Side-chain replacements in a nanobody against an OmpA-like domain

The target is an OmpA-like domain-containing protein from a Bacteroidales bacterium: MDILTSNPNISIELSAHTDFVGNNQSNKVLSERRAQAVVDYLVSKGIARARLTSVGYGEEKPFVVDAVAAKKYPFLKENDILTEEFVSKLTPEQQEQANQINRRTEFRVLTTTYQ

The starting nanobody, numbered sequentially rather than by an antibody scheme, is: QVQLVESGGGLVQAGDSLRLSCAASGRTSGILLVAWFRQAPGKEREFVAAIVVIIGFPYYADSVRGRFTISKDNAKNTVNLRMNSLKSEDTAIYYCAAHVGLSVRLTADGSLDLYWGQGTQVTVSS

Co-folded model of the target and the binder:
């Protein structure tokens, strides 16, 4: 199950996201620091830094609700977008749940084909 | 098609350690993340730990952080959960689960699109 070690052409993009608590610029910086911390951890475990791309999006890419989240949270429907405006209309408990969903780390496999 | 088989469950005493293993078969090359969940009697299934397998990045629920360790064994093609300092509240059916795809998101609520194993019972007696 270690494709990265067996496949030297594969790299990983990782992105960090925040909720809307705080301001946009602070959340961008915070998410960038979180992404970099994950990169530093992976480098310490032997992953070459050149194989890792990190991005902090702050609050700029709110979560788009999928079927799994819609099943778990009855107040959400598939394709709802957890924007600040959408979340602001929720009850305080629902807002915290939506904020937890927006606070996420994503990993995406990239390949370098035909180099 | 991905099939997951858990092993290593059993009856232990509080304070003991136990090691669970998850073996995957079928179209395993697409597995990006493997996770452990557990379900105690009368409770909802809850997230325990996950690992992004191609880079070895671990993620833990707060209730187990520091006591449990998730890891991959590339030689055996398994994902393992080492459970130390077990408590009676750790008693549950433990499920291995896998996310297949080119991207995965990790959230605190454990919302993932997963293939599921059949589960292995862990019982911690005092």

Every structure and outcome here is a computed prediction, and none is a laboratory measurement.

1. We begin with S29V, G56I and D113F. The nanobody's Ser29, in CDR1, has no steady partner, while Gly56 in CDR2 grazes target Tyr41 and Asp113 in CDR3 grazes target Val68. With these replacements, predicted binding comes out weaker than for the starting design, which remains the running best. The mutant cannot be placed reliably on the target, so we have no contacts to explain why.

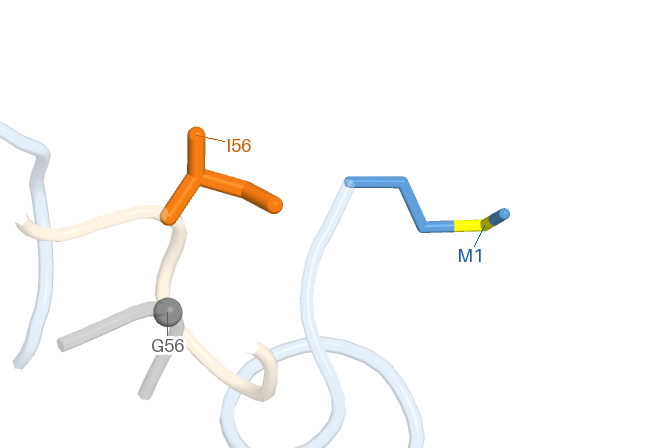
G56I near target Met1, with the old side chain in gray, the new one in orange and the target in blue. In every panel, a dashed line is a polar contact in that particular model; some don't hold up in repeat predictions, and the text doesn't count them.

2. Next come I55V and S111P. Ile55, in CDR2, rests against target Ile12, Leu42 and Phe107, and Ser111, in CDR3, brushes target Val68, Lys72 and Tyr73. Under this pair, the interface is expected to become stronger, and the mutant becomes the running best. Val55 keeps its hydrophobic partners and adds target Leu4. Pro111 has no lasting contact, and nearby Thr107 and Asp109 lose some of theirs. Valine may fit the patch better, or proline may stiffen CDR3; we cannot separate the two.

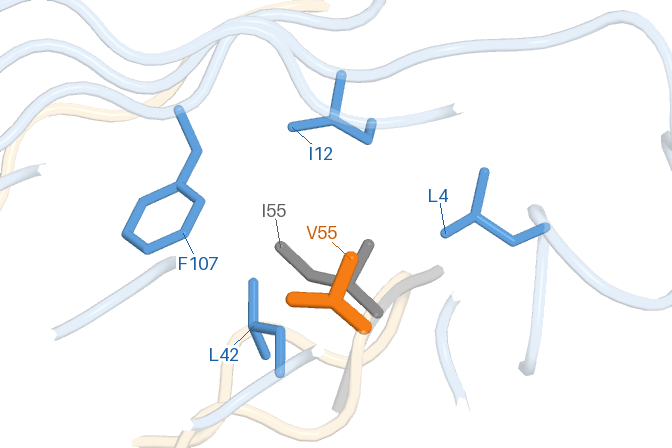
I55V among target Leu4, Ile12, Leu42 and Phe107.

3. V52I and F57Y both lie in CDR2. Val52 touches target Phe107, as does Phe57, which also covers Val38, Tyr41 and Leu42 on a target helix. Once both are made, the modelled interaction is about the same as in the running best, so neither is kept. Both new residues retain the old partners, and nanobody Ile54 gains target Ile10. The patch seems to tolerate these small additions.

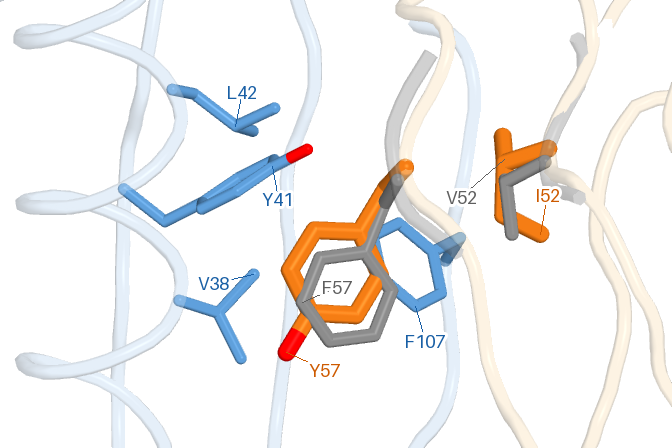
F57Y and V52I with target Val38, Tyr41, Leu42 and Phe107.

4. Now take F57I, P58L and T107H. Phe57 covers that same patch, Pro58 leans on target Tyr41, and Thr107 in CDR3 lightly touches target Gln100, Ile101, Arg103 and Arg104. Once these are in the sequence, affinity is predicted to be far lower, and the running best stands. No dependable bound arrangement emerges. Losing the broad ring at 57 is a plausible cause, though either other replacement could contribute.

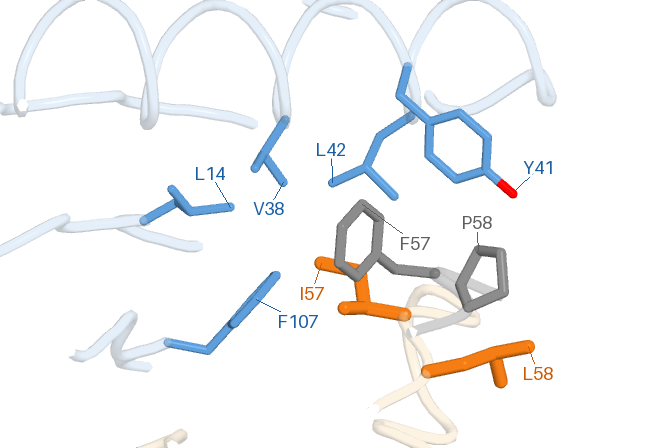
F57I and P58L with target Leu14, Val38, Tyr41, Leu42 and Phe107.

5. L102N and R105F take us to CDR3. Leu102 packs against target Val109 and shares a backbone hydrogen bond with it. Arg105 lies against target Phe63 and Glu106 and forms a salt bridge with Asp66. With this pair, computed binding comes out stronger than for the running best, and we carry both forward. Asn102 keeps only the backbone bond. Phe105 gives up the salt bridge but adds target Arg104, and nanobody Leu112 gains target Ala69. A ring may suit the surface formed by Phe63 and the carbon stems of the charged residues, although its effect is not isolated.

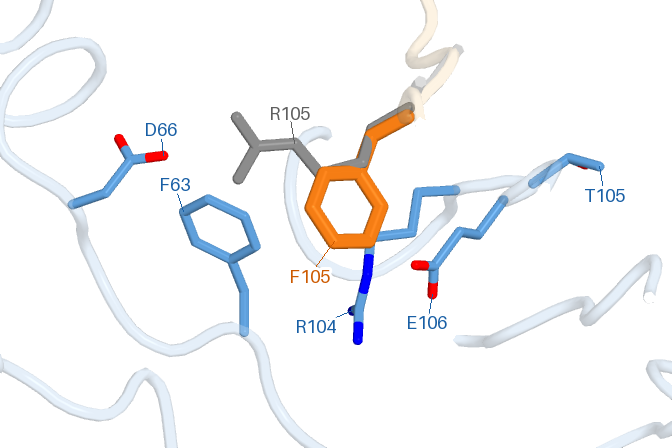
R105F beside target Phe63, Asp66, Arg104, Thr105 and Glu106.

6. This mutant combines I54F and F57I in CDR2. Ile54 sits against target Ile3 and Ile12, and Phe57 spans the target's helix and Phe107. Under these replacements, the predicted interface becomes much weaker, and we keep neither. The nanobody's placement is too uncertain to read contacts from. Both mutants with Ile57 share this result, suggesting that a branched chain cannot stand in for the ring, though Phe54 may also be too bulky.

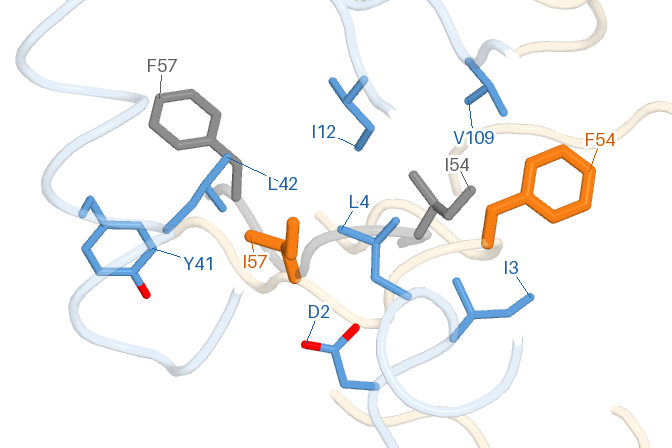
I54F and F57I with target residues including Ile3, Ile12, Tyr41 and Leu42.

7. Consider N102D and L112I in CDR3. Asn102 bonds to the backbone of target Val109, and Leu112 touches target Ala69 and Lys72. Once these are made, the computed interaction is essentially preserved, and the running best is unchanged. Asp102 keeps the backbone bond and Ile112 adds target Val68, while nanobody Leu106 loses target Phe107. Leucine, asparagine and aspartate all make the same bond at 102, so that position probably works mainly through its backbone.

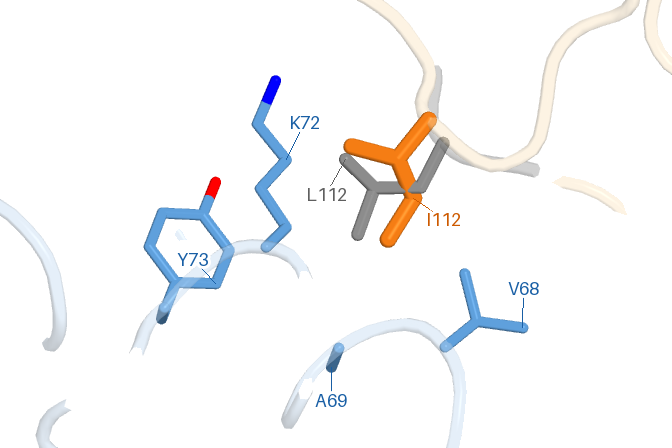
L112I beside target Val68, Ala69, Lys72 and Tyr73.

8. F57S and F105Y change two rings. Phe57 contacts target Val38, Tyr41, Leu42 and Phe107, and Phe105 contacts target Phe63, Arg104 and Glu106. Once both are in the sequence, expected affinity is far lower, so we set them aside. Ser57 only skims the hydrophobic patch, though nanobody Tyr59 now meets target Phe107. Tyr105 trades target Arg104 for a hydrogen bond to Asp66. The likelier cause is serine, which is too small and polar to cover that patch.

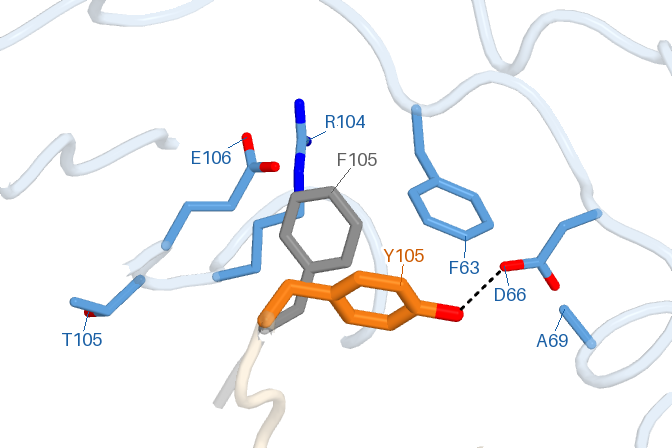
F105Y with target Phe63, Asp66, Ala69, Arg104, Thr105 and Glu106.

9. We turn to V104I and A108Q in CDR3. Val104 pairs its backbone with that of target Phe107, and Ala108 just reaches target Gln100. With these replacements, predicted binding comes out much weaker than for the running best, which we retain. Ile104 keeps the backbone bond and Gln108 hydrogen-bonds to target Arg103, but nanobody Thr107 loses target Ile101. Extra bulk may shift the loop, yet the contacts do not explain so large a drop.

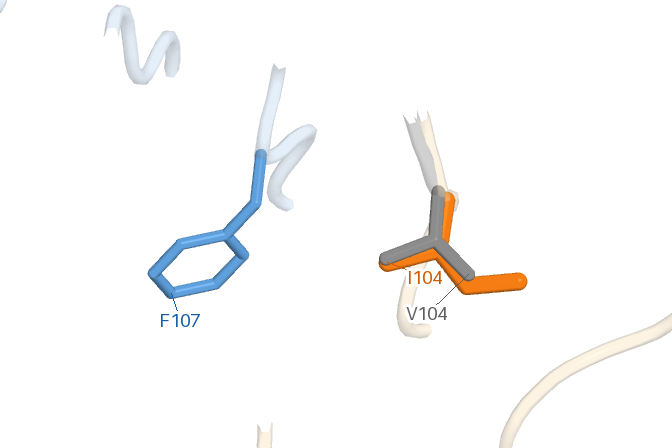
V104I next to target Phe107.

10. Here we have V55L, F105L and D109W. In the running best, Val55 touches target Leu4 and Leu42, Phe105 touches target Phe63, Arg104 and Glu106, and Asp109 in CDR3 grazes target Lys72, Tyr73 and Gln100. Under these three, the modelled interface becomes weaker, and none is kept. Leu55 meets target Ile12, Leu42 and Phe107, Leu105 keeps the ring's partners, and Trp109 finds no steady contact. Nanobody Thr107 and Leu112 lose target Ile101 and Ala69 respectively, which suggests a looser CDR3.

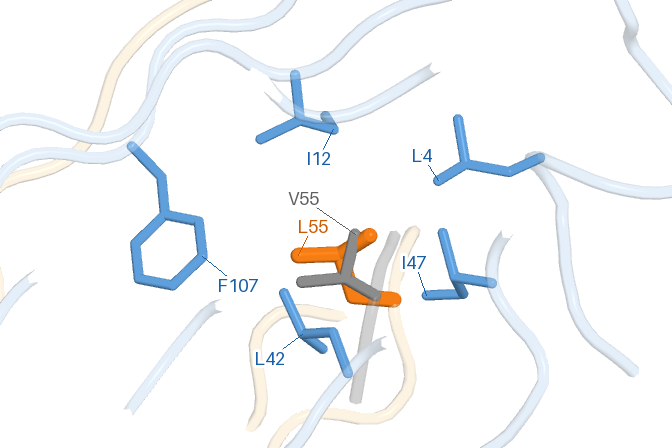
V55L among target Leu4, Ile12, Leu42, Ile47 and Phe107.

11. The next mutant carries F57Y, F105W and L106W. Phe57 covers the target's helix and Phe107, and Phe105 lies on target Phe63, Arg104 and Glu106. Leu106 bonds backbone to backbone with target Thr105 and touches Phe107. Once these are made, the predicted interaction is strengthened, giving a new running best. Trp105 adds target Ala69 and Ile101 and hydrogen-bonds to Asp66. Trp106 keeps leucine's contacts and also packs against target Thr105. Tyr57 holds the helix but leaves Phe107, which nanobody Leu32 and Ile54 now reach, while Val55 gains target Ile47. Since F57Y was part of a neutral pair earlier, the broad tryptophan rings are the likelier source of the gain.

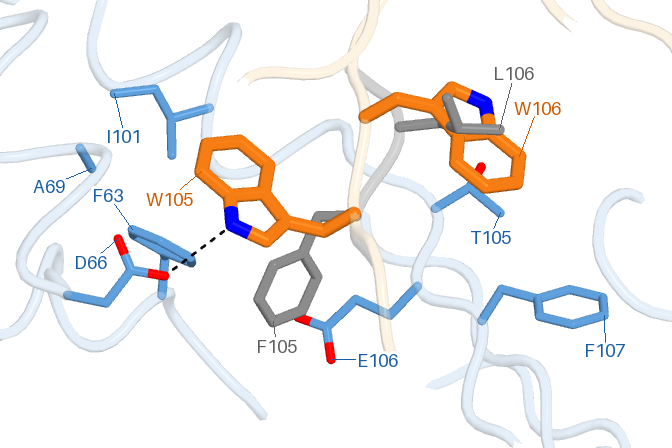
F105W and L106W with target Phe63, Asp66, Ala69, Ile101, Thr105, Glu106 and Phe107.

12. Further along CDR3 are T107N, A108P and G110I. Thr107 rests on target Gln100, Ile101 and Arg104, while Ala108 and Gly110 have no stable partners. Once these are in the sequence, computed affinity is far lower, and the running best stays. Asn107 bonds to the backbone of target Gln100 and Arg103, Pro108 has no steady contact, and Ile110 meets target Phe63, Ile101 and Arg104. However, the contacts just gained by Leu32, Ile54 and Val55 disappear. Adding proline and removing glycine both restrict a backbone, and may change how the nanobody sits.

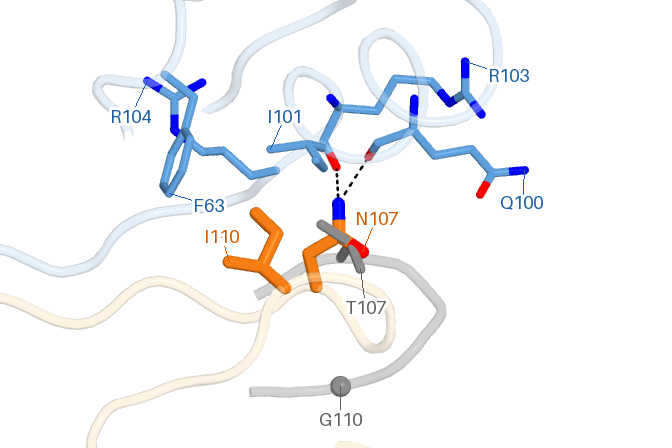
T107N and G110I with target Phe63, Gln100, Ile101, Arg103 and Arg104.

13. Now consider P58V and W105Q. Pro58 touches target Tyr41, and Trp105 spreads over target Phe63, Ala69, Ile101, Arg104 and Glu106 while bonding to Asp66. With this pair, predicted binding comes out about equal to the running best, so we stay with the latter. Val58 only brushes Tyr41, and Gln105 packs against Glu106 and hydrogen-bonds to Arg104. Nanobody Leu112 also loses target Val68 and Lys72. The thinner contacts do not explain the tie; the new bond may compensate, and tryptophan seems dispensable at 105.

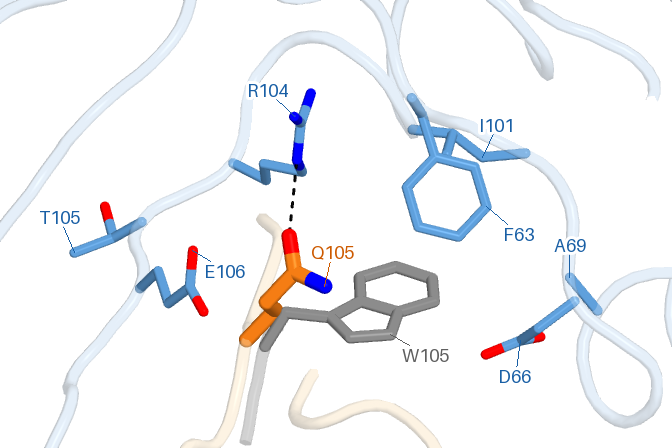
W105Q with target residues including Phe63, Asp66, Arg104 and Glu106.

14. G110I returns, paired with L112V. Gly110 has no steady contact, and Leu112 lies against Val68 and Lys72 on a target helix. Under these replacements, the interface is expected to become much weaker, and both are dropped. Ile110 finds no partner this time, and Val112 scarcely reaches Val68. Nanobody Asp109 gains a salt bridge to target Lys72, but Leu32, Ile54 and Val55 lose the same contacts as in mutant 12. The loop may need glycine's flexibility, the reach of a longer residue at 112, or both.

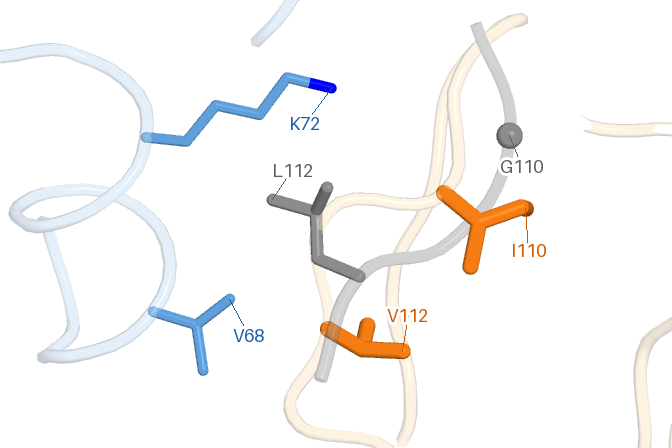
L112V and G110I with target Val68 and Lys72.

15. S103R and D113E also sit in CDR3, where Ser103 touches target Arg108 and Asp113 touches target Val68. Once they are made, the modelled interaction is severely undermined, and the running best holds. Both keep their partners, and Arg103 even adds salt bridges to target Asp66 and Glu106. Yet nanobody Leu32 and Ile54 again lose target Phe107, and Val55 loses Ile47. Perhaps accommodating the long arginine costs more in hydrophobic packing than the charge pairs return.

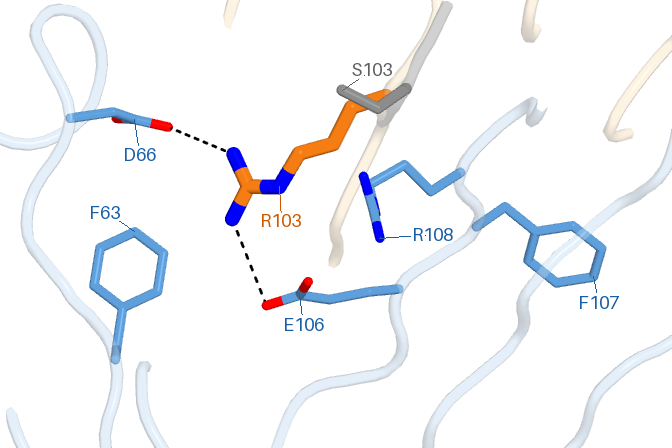
S103R with target Phe63, Asp66, Glu106, Phe107 and Arg108.

16. L32Y, P58L and V104Y change one residue in each CDR. Leu32 touches target Phe107, Pro58 touches target Tyr41, and Val104 shares a backbone bond with Phe107. Once these are in the sequence, affinity is predicted to be far lower, and none is carried forward. The complex has no trustworthy arrangement to inspect. Two tyrosines could crowd the space around Phe107, and leucine at 58 could reshape CDR2.

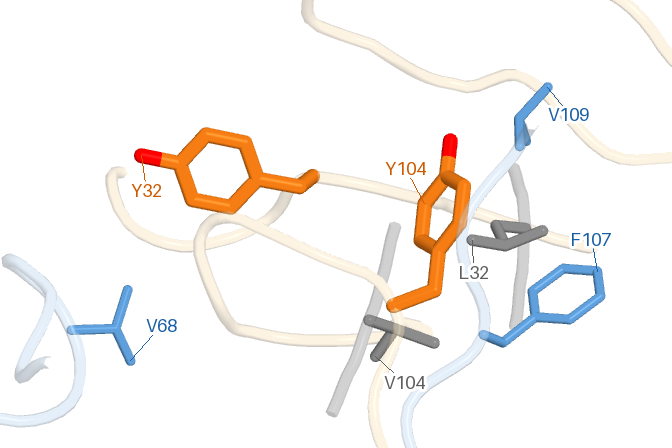
V104Y and L32Y with target Val68, Phe107 and Val109.

The best design overall is mutant 11, which differs from the start by I55V, F57Y, L102N, R105W, L106W and S111P. It is predicted to bind far more strongly than the starting nanobody, with moderate confidence in the modelled interface.

Its sequence is: QVQLVESGGGLVQAGDSLRLSCAASGRTSGILLVAWFRQAPGKEREFVAAIVVIVGYPYYADSVRGRFTISKDNAKNTVNLRMNSLKSEDTAIYYCAAHVGNSVWWTADGPLDLYWGQGTQVTVSS

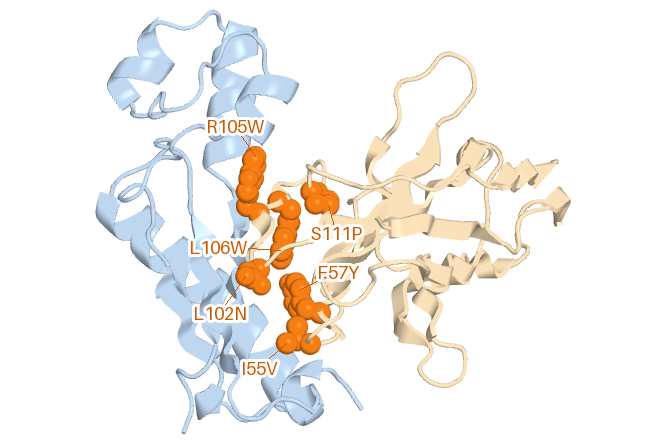
The whole final complex, with the target in pale blue, the nanobody in pale orange and the side chains that differ from the start as orange spheres.

So what does this target want from a binder? The predictions favor hydrophobic cover over target Phe107, Ile12 and the helix bearing Val38, Tyr41 and Leu42. The nanobody supplies it with aliphatic Leu32, Val52, Ile54 and Val55, and with an aromatic ring, phenylalanine or tyrosine, at 57.

They also favor a CDR3 that runs along the target's strand, with backbone bonds from positions 102, 104 and 106 to target Val109, Phe107 and Thr105. Position 102 accepts varied side chains, while the best design stays small at 103 and 104 and has tryptophan at 106. Aromatic rings at 105 accompany two gains, although glutamine is tolerated alongside P58V. Leucine or isoleucine at 112 reaches the target helix around Val68.

The predictions argue against losing the ring at 57, putting leucine at 58, replacing Thr107 or Gly110, shortening 112, and adding bulk at 32, 54, 103 or 104. Each warning comes from combined replacements, with the strongest case at 57. New hydrogen bonds and salt bridges do not by themselves improve predicted binding when existing packing is lost.